# Reshaping a minibinder against a Paenibacillaceae carrier domain

The starting design is a 74-residue minibinder that rests two helices against a carrier domain-containing protein from Paenibacillaceae. All structures and binding effects described here are computed, so however plausible, they remain unmeasured predictions.

Target sequence: MIQLTKEQEIMGFLRKTIANLTENPALEQELEDDQLIQQAGMDSVRIIKLIVEIELNYEIAFDDDELLTENFATLKVIGEQINQKLGVSL

Starting binder: QEYLLLLFPKLSRKVMEMVEENIPIPSPETRTKVRILIRRAVLKVLEKDGGSPEDIEEELKEIGKEVIKEVARQ

Predicted starting complex, target first:
Amino acid sequence: MIQLTKEQEIMGFLRKTIANLTENPALEQELEDDQLIQQAGMDSVRIIKLIVEIELNYEIAFDDDELLTENFATLKVIGEQINQKLGVSL
Amino acid sequence: QEYLLLLFPKLSRKVMEMVEENIPIPSPETRTKVRILIRRAVLKVLEKDGGSPEDIEEELKEIGKEVIKEVARQ
Repeated sequence: MIQLTKEQEIMGFLRKTIANLTENPALEQELEDDQLIQQAGMDSVRIIKLIVEIELNYEIAFDDDELLTENFATLKVIGEQINQKLGVSL
Repeated sequence: QEYLLLLFPKLSRKVMEMVEENIPIPSPETRTKVRILIRRAVLKVLEKDGGSPEDIEEELKEIGKEVIKEVARQ
């Protein structure tokens, strides 16, 4: 029996949101977990948009000192940031 | 453009400080909602081309005034 984990749901949200922000639907499936998203079309503005979408969707707020490029460099790292914020709340 | 990730939290923090200095935030939940609103508004300001620093400051003050009014209505 398999059901989606919290991490799988977060990764699905990130993939869909990045595909939408880049206007590239193929990225939803083709973006690798450890691929640098800036090299896949996520410039600084799109990364800020992604951060805001995360904060809205999960009702969390990243601290100002957490808004660093390395904390949002890949799907894997972004998922870890979200999990840390949700884990503390849950 | 590369400075947006550096500038965005600084500008958002300035607006939040203005709000907190002028009106009490009634709960941590409301504080989180206010931070999200401020961040969305600051992002819209930063997406505009070519403002002078003075134009950005004025827009940030207007964001703060609108947020203060919204909090006061709640």

The binder's first helix covers target I48 and L67 and reaches the acidic D64. Its second helix runs along target K49, V52 and E55 toward the loop holding I60 and F62. Each variant is built on and compared with the template, the best design so far. Changes always refer to binder residues.

## L4->E/L5->K/R39->F

Binder L4 grazes target V45 and I48, and L5 rests on I48. R39 forms salt bridges with target E55 and D64 and a hydrogen bond to the F62 backbone.

The variant is predicted to be damaging, and no reliable bound arrangement emerges. New charges near a greasy patch and the loss of arginine's polar contacts could both contribute.

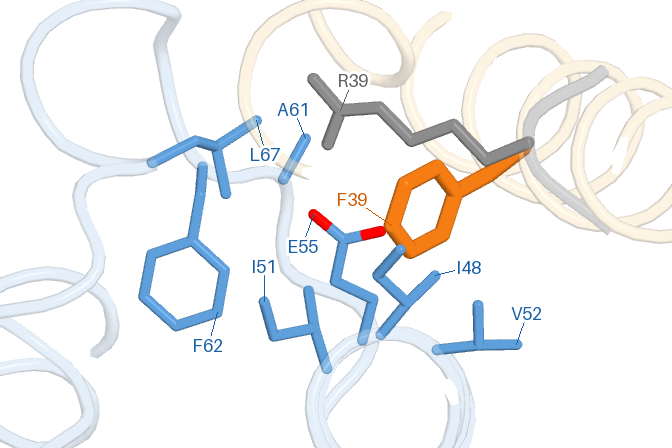
R39->F near target V52, E55 and F62, with the old side chain gray, the new one orange and target residues blue. In every panel, a dashed line is a polar contact in that particular model; the description keeps to bonds found in a majority of the models.

## F8->L/T32->K

Binder F8 lies against target I48 and L67, while T32 touches I60.

The pair is expected to reduce affinity, and the binder's placement becomes uncertain. Leucine may cover less than the ring does, and lysine may be an awkward neighbor for I60.

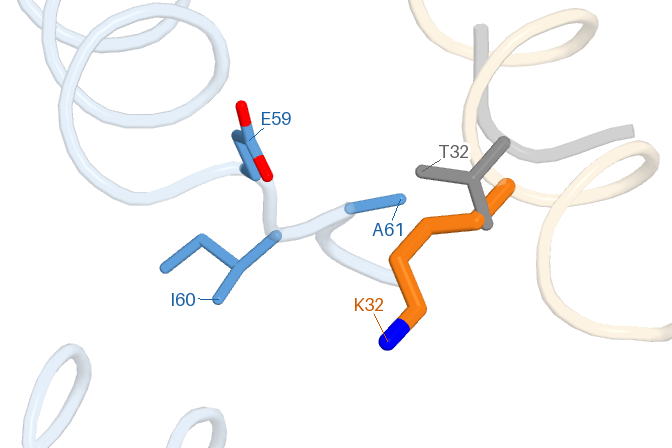
T32->K beside target E59, I60 and A61.

## F8->T/I36->V/E47->D

Besides F8, this variant alters binder I36, which leans on target E55, and E47, which pairs with target K49.

It is expected to be a weaker binder, with no convincing docked structure. All three side chains shrink, so they may fall short of their partners.

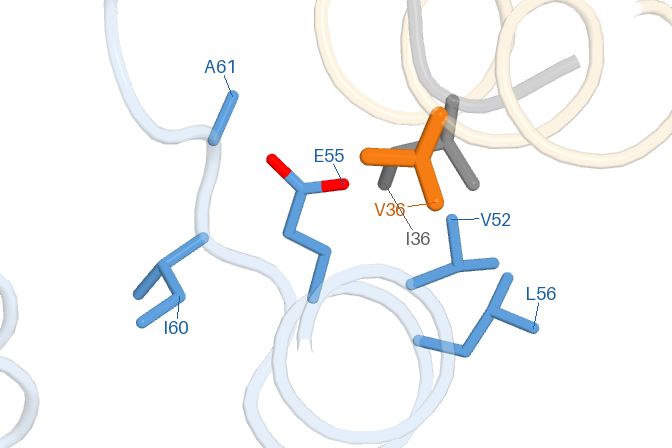
I36->V near target E55, L56 and I60.

## L5->K/T32->A

Binder L5 and T32 touch target I48 and I60, respectively.

These changes are expected to hurt. Without a dependable model of the complex, lost nonpolar contact at either spot is only a guess at the cause.

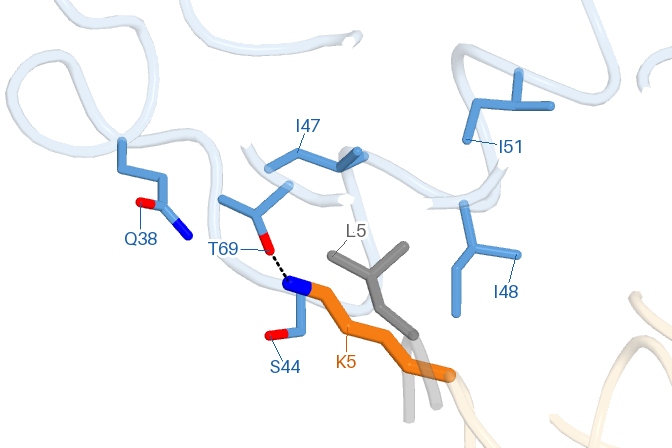
L5->K near target S44, I47 and I48.

## I36->R/R39->W/E47->W

Binder I36 and R39 both meet target E55, and E47 holds the salt bridge to target K49.

The combination is predicted to be damaging and leaves the binding geometry unresolved. Tryptophans cannot replace the charge pairs, and their bulk may crowd the second helix's contact face.

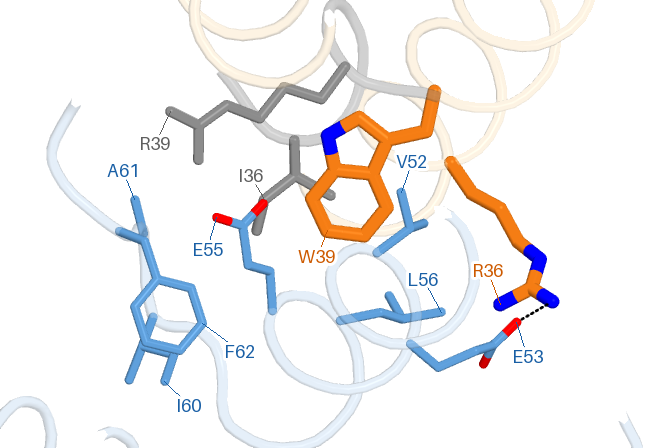
R39->W and I36->R around target V52, E55 and L56.

## R35->T/R39->I

Both binder arginines donate hydrogen bonds to the backbone of target F62, and R39 also pairs with E55 and D64.

Replacing them is expected to reduce affinity, and the binder finds no clear seat. Short, branched side chains probably cannot reach that loop.

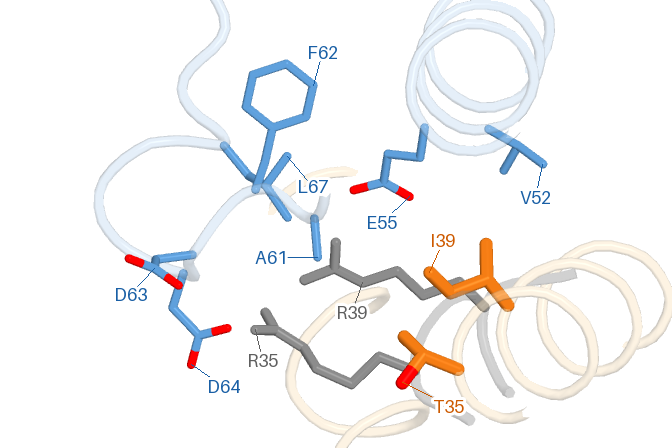
R39->I and R35->T near target E55, F62 and D64.

## Q1->H/R39->V/R40->L

Binder Q1 hydrogen-bonds through its backbone to target S44. R39 sits against target E55, and R40 against V52.

This set is expected to hurt, again without a trustworthy complex. Removing two positive charges beside an acidic stretch of the target is one possible cause.

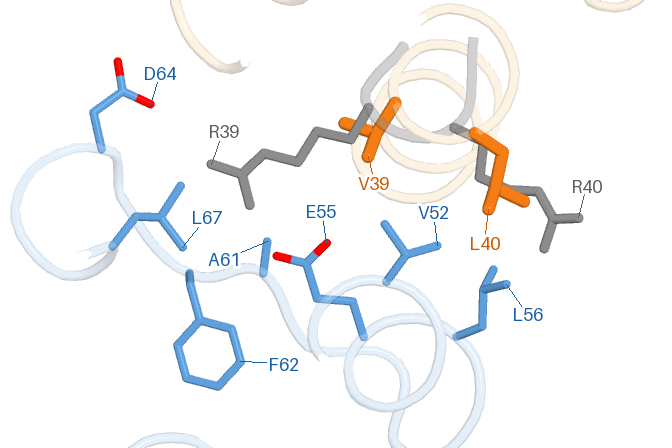
R39->V and R40->L near target V52, E55 and L56.

## L4->I/L5->F/R39->Y

Binder L4 only brushes target V45 and I48, L5 contacts I48, and R39 bridges E55 and D64.

The changes are predicted to be tolerated, with no clear gain, so the template stays. Binder I4 settles onto target V45 and I48, and F5 spreads over S44, I47, I48, I51, L67 and L68. Y39 lies on target V52 and E55, while binder R35 picks up a salt bridge to E55. The added contacts may offset those lost with R39.

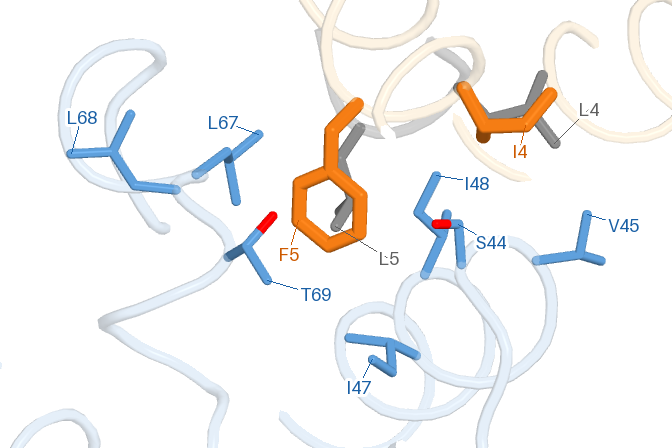
L5->F and L4->I around target V45, I47, I48 and L67.

## V34->A/R39->H

Binder V34 has no lasting contact with the target. R39 ties together target E55, D64 and the F62 backbone.

This variant is expected to be a much stronger binder and becomes the template. H39 rests against target E55 and hydrogen-bonds to it, binder R35 now lies against target D63, and A34 still makes no steady contact. A compact polar ring may suit this spot better than a long arginine, though alanine could also help by favoring the helix.

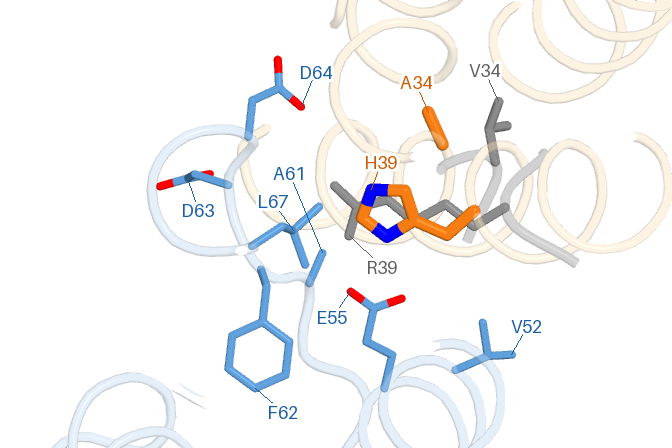
R39->H and V34->A, shown with target E55, F62 and D63.

## F8->Q/R13->A/R40->V

Binder F8 covers target I48 and L67, and R13 forms a salt bridge with D64. R40 lies across target V52 and L56.

The variant is predicted to be severely damaging, with no credible docking. It gives up an aromatic contact, a charge pair and a long side chain at once, and any of these could matter.

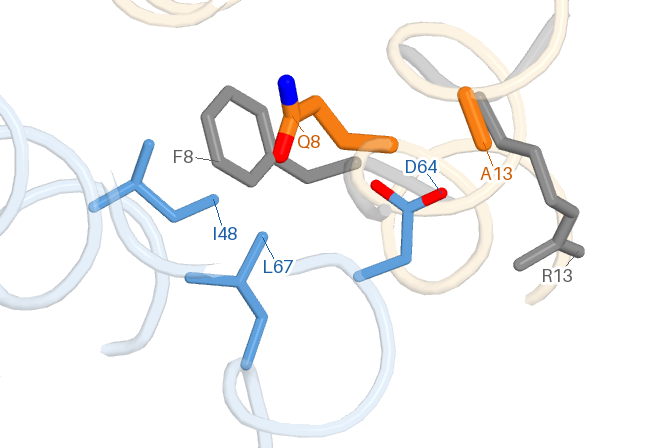
F8->Q and R13->A laid onto the template's pose, near target I48, D64 and L67.

## Q1->K/L5->D

Binder Q1 bonds through its backbone to target S44, and L5 now touches S44, I48 and T69.

The pair is expected to leave affinity about the same and is not carried forward. K1 keeps the backbone bond, while D5 hydrogen-bonds to the side chain and backbone of target T69. Binder L4 takes up contact with target I47 and I48, and Y3 with V45. Position 5 can apparently be polar if it finds a partner and its neighbors cover the greasy surface.

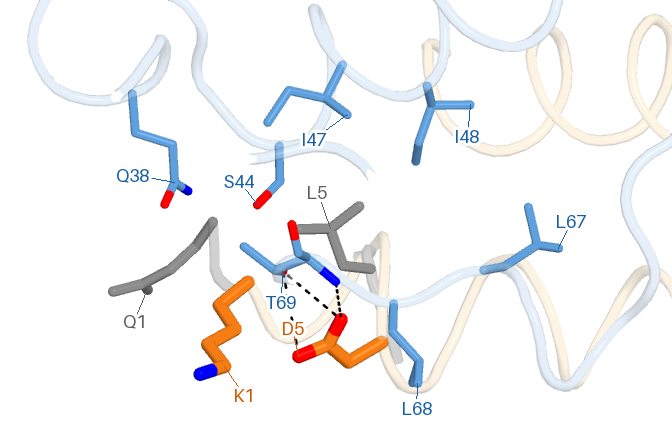
L5->D and Q1->K near target S44, I48 and T69.

## L5->W/H39->M

Binder L5 sits among target S44, I48 and T69, and H39 hydrogen-bonds to E55.

These changes are expected to hurt badly, and no well-defined complex forms in the model. Methionine cannot supply histidine's hydrogen bond, and tryptophan may be too large for its site.

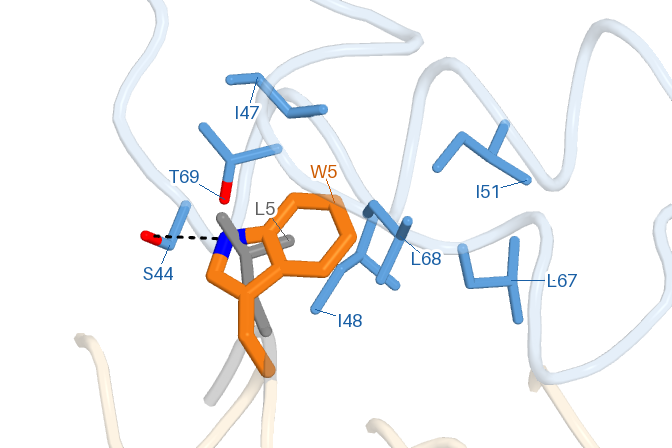
L5->W near target I47, I48, L67 and T69.

## F8->Y/R13->E/R35->A

Binder F8 rests on target I48 and L67, and R13 pairs with D64. R35 contacts target A61, bonds to the F62 backbone and pairs with D63.

The trio is expected to reduce affinity. Y8 keeps the ring's contacts, but E13 puts a negative charge beside target D64, and A35 only skims A61. Repulsion and lost attraction along the acidic D63–D64 stretch are the likeliest explanation.

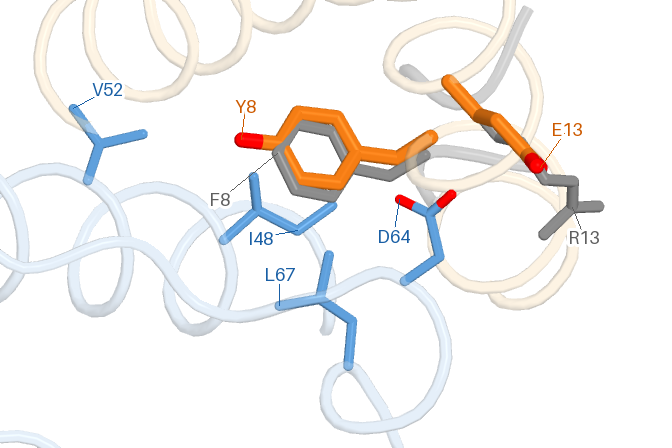
F8->Y and R13->E near target I48, D64 and L67.

## L5->Q/S12->N/H39->Y

Binder L5 touches target S44, I48 and T69, S12 has no steady partner, and H39 bonds to E55.

This variant is expected to be a far weaker binder, and its position on the target is unsettled. Tyrosine at 39 appeared in an earlier neutral variant, but alongside F5 and against an arginine template. Here it may fail to match histidine, or the other changes may be responsible.

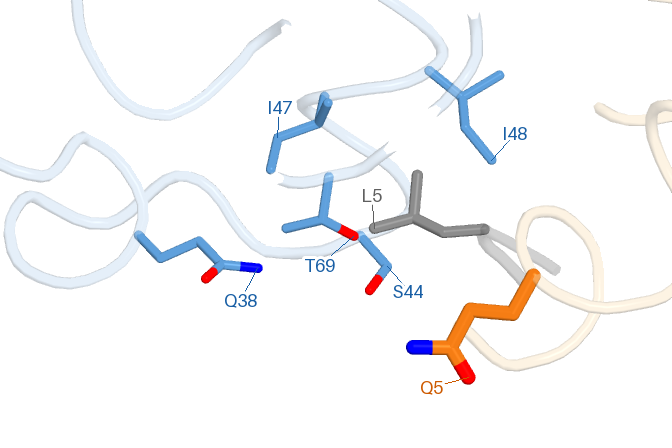
L5->Q laid onto the template's pose, near target S44, I48 and T69.

## Q1->F/E2->K

Binder Q1 makes its backbone bond to target S44, while E2 lightly brushes Q38, S44 and T69.

The pair is predicted to be damaging. F1 preserves the backbone bond and K2 grazes only T69. Binder L5 loses touch with target S44, and R13 sits less snugly on D64, suggesting that the tip influences how the first helix lies.

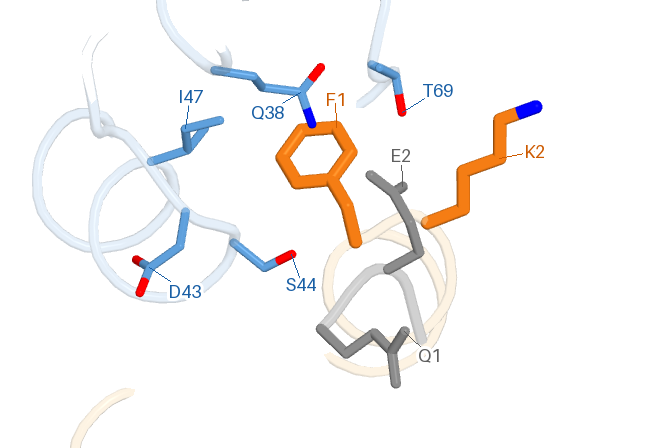
Q1->F and E2->K near target Q38, S44 and T69.

## E2->F/R40->E/E47->N

Binder E2 makes only glancing contacts, R40 spans target V52 and L56, and E47 pairs with K49.

These changes are expected to hurt. F2 hardly reaches target S44, E40 keeps V52 but loses L56, and N47 has no salt bridge. That missing charge pair and a new acid near target E55 may outweigh a contact gained between binder L4 and target V45.

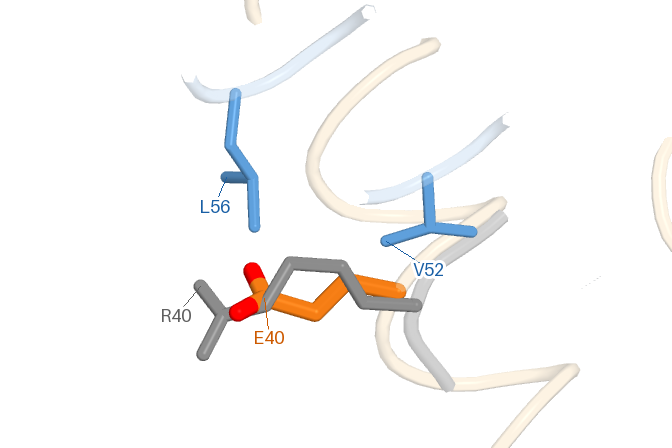
R40->E beside target V52 and L56.

## P9->A/L46->I

Binder P9, within the first helix, touches target D64 and L67. L46 has no regular contact with the target.

The pair is predicted to be advantageous and becomes the template. A9 keeps the L67 contact, and I46 just brushes target I48. Binder L5 shifts from target S44, I48 and T69 onto L67 and L68, while L4 meets S44. Replacing proline restores a backbone hydrogen-bond donor and may let the helix reseat, though I46 could contribute too.

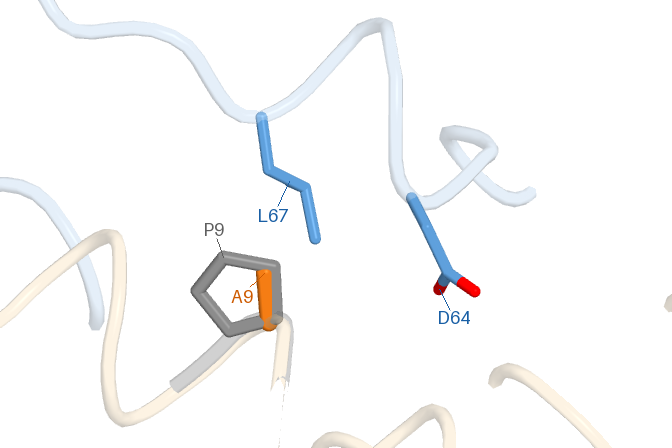
P9->A beside target D64 and L67.

## L5->H/A9->F

Binder L5 now rests on target L67 and L68, and A9 on L67.

The changes are expected to reduce affinity sharply. H5 moves to target I47 and I48, while F9 contacts D64 and L67. A large ring at position 9 may wedge the helix out of its preferred seat, and histidine gives up leucine's hold on the target loop.

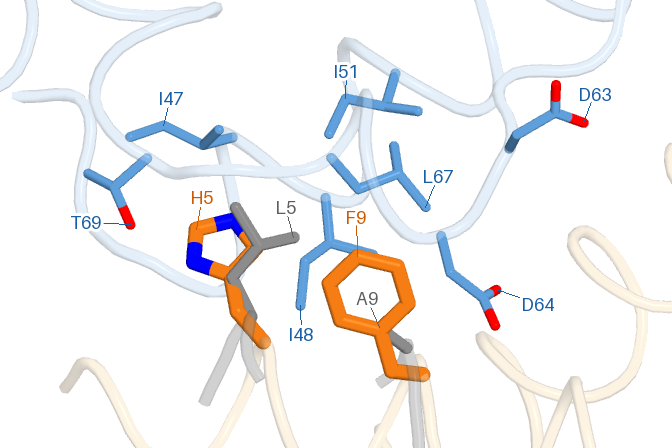
L5->H and A9->F around target I48, D64 and L67.

## E2->D/K33->R/R40->K

Binder E2 and K33 have no persistent target contacts in this template, and R40 touches target L56.

This variant is expected to enhance affinity and becomes the template. D2 hydrogen-bonds to target S44 and, through its backbone, to T69. Binder Q1 gains bonds to the backbones of target L67 and T69 and leans on L68. K40 moves to target V52, while R33 stays off the interface. The shorter acid may help pin the binder's tip, although no change is tested alone.

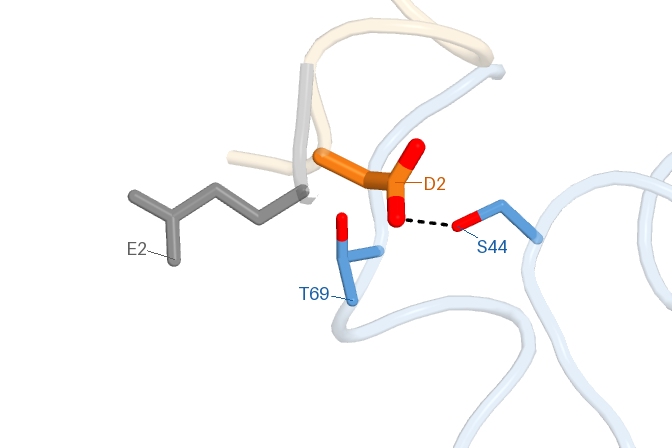
E2->D beside target S44 and T69.

## What this target wants

The best design carries E2->D/P9->A/K33->R/V34->A/R39->H/R40->K/L46->I and is expected to be a much stronger binder than the start, with a confidently modelled interface.

Final binder: QDYLLLLFAKLSRKVMEMVEENIPIPSPETRTRARILIHKAVLKVIEKDGGSPEDIEEELKEIGKEVIKEVARQ

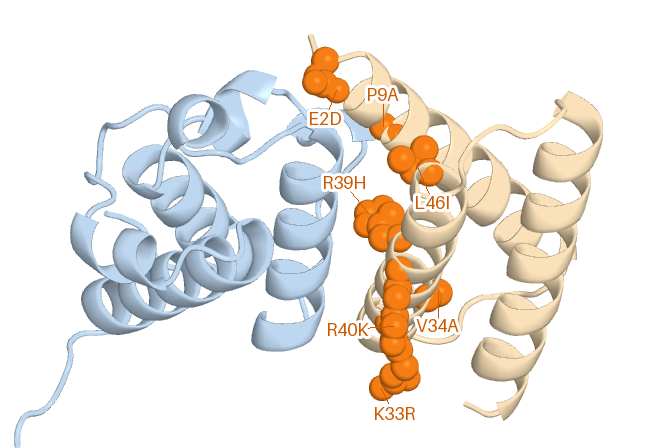
The whole final complex, with the target pale blue, the binder pale orange and side chains that differ from the start as orange spheres.

Since changes always came in groups, individual preferences are inferences. On the first helix, the predictions favor an aromatic ring at position 8 over target I48 and L67, a small residue at 9, and leucine at 5 against L67 and L68. Position 5 also accepts phenylalanine or aspartate in suitable company. At the tip, binder Q1 and D2 supply hydrogen bonds around target S44 and T69.

On the second helix, they favor histidine at 39 for target E55 and a long basic residue at 40 over V52. Binder T32, I36 and L43 provide packing along the target from I60 to I48. Charges are best kept complementary, with binder R13 by target D64, R35 by D63 and E47 by K49.

The predictions argue against acids at binder positions 13 or 40, a bulky ring at 9, smaller nonaromatic residues at 8, and purely hydrophobic side chains at 39.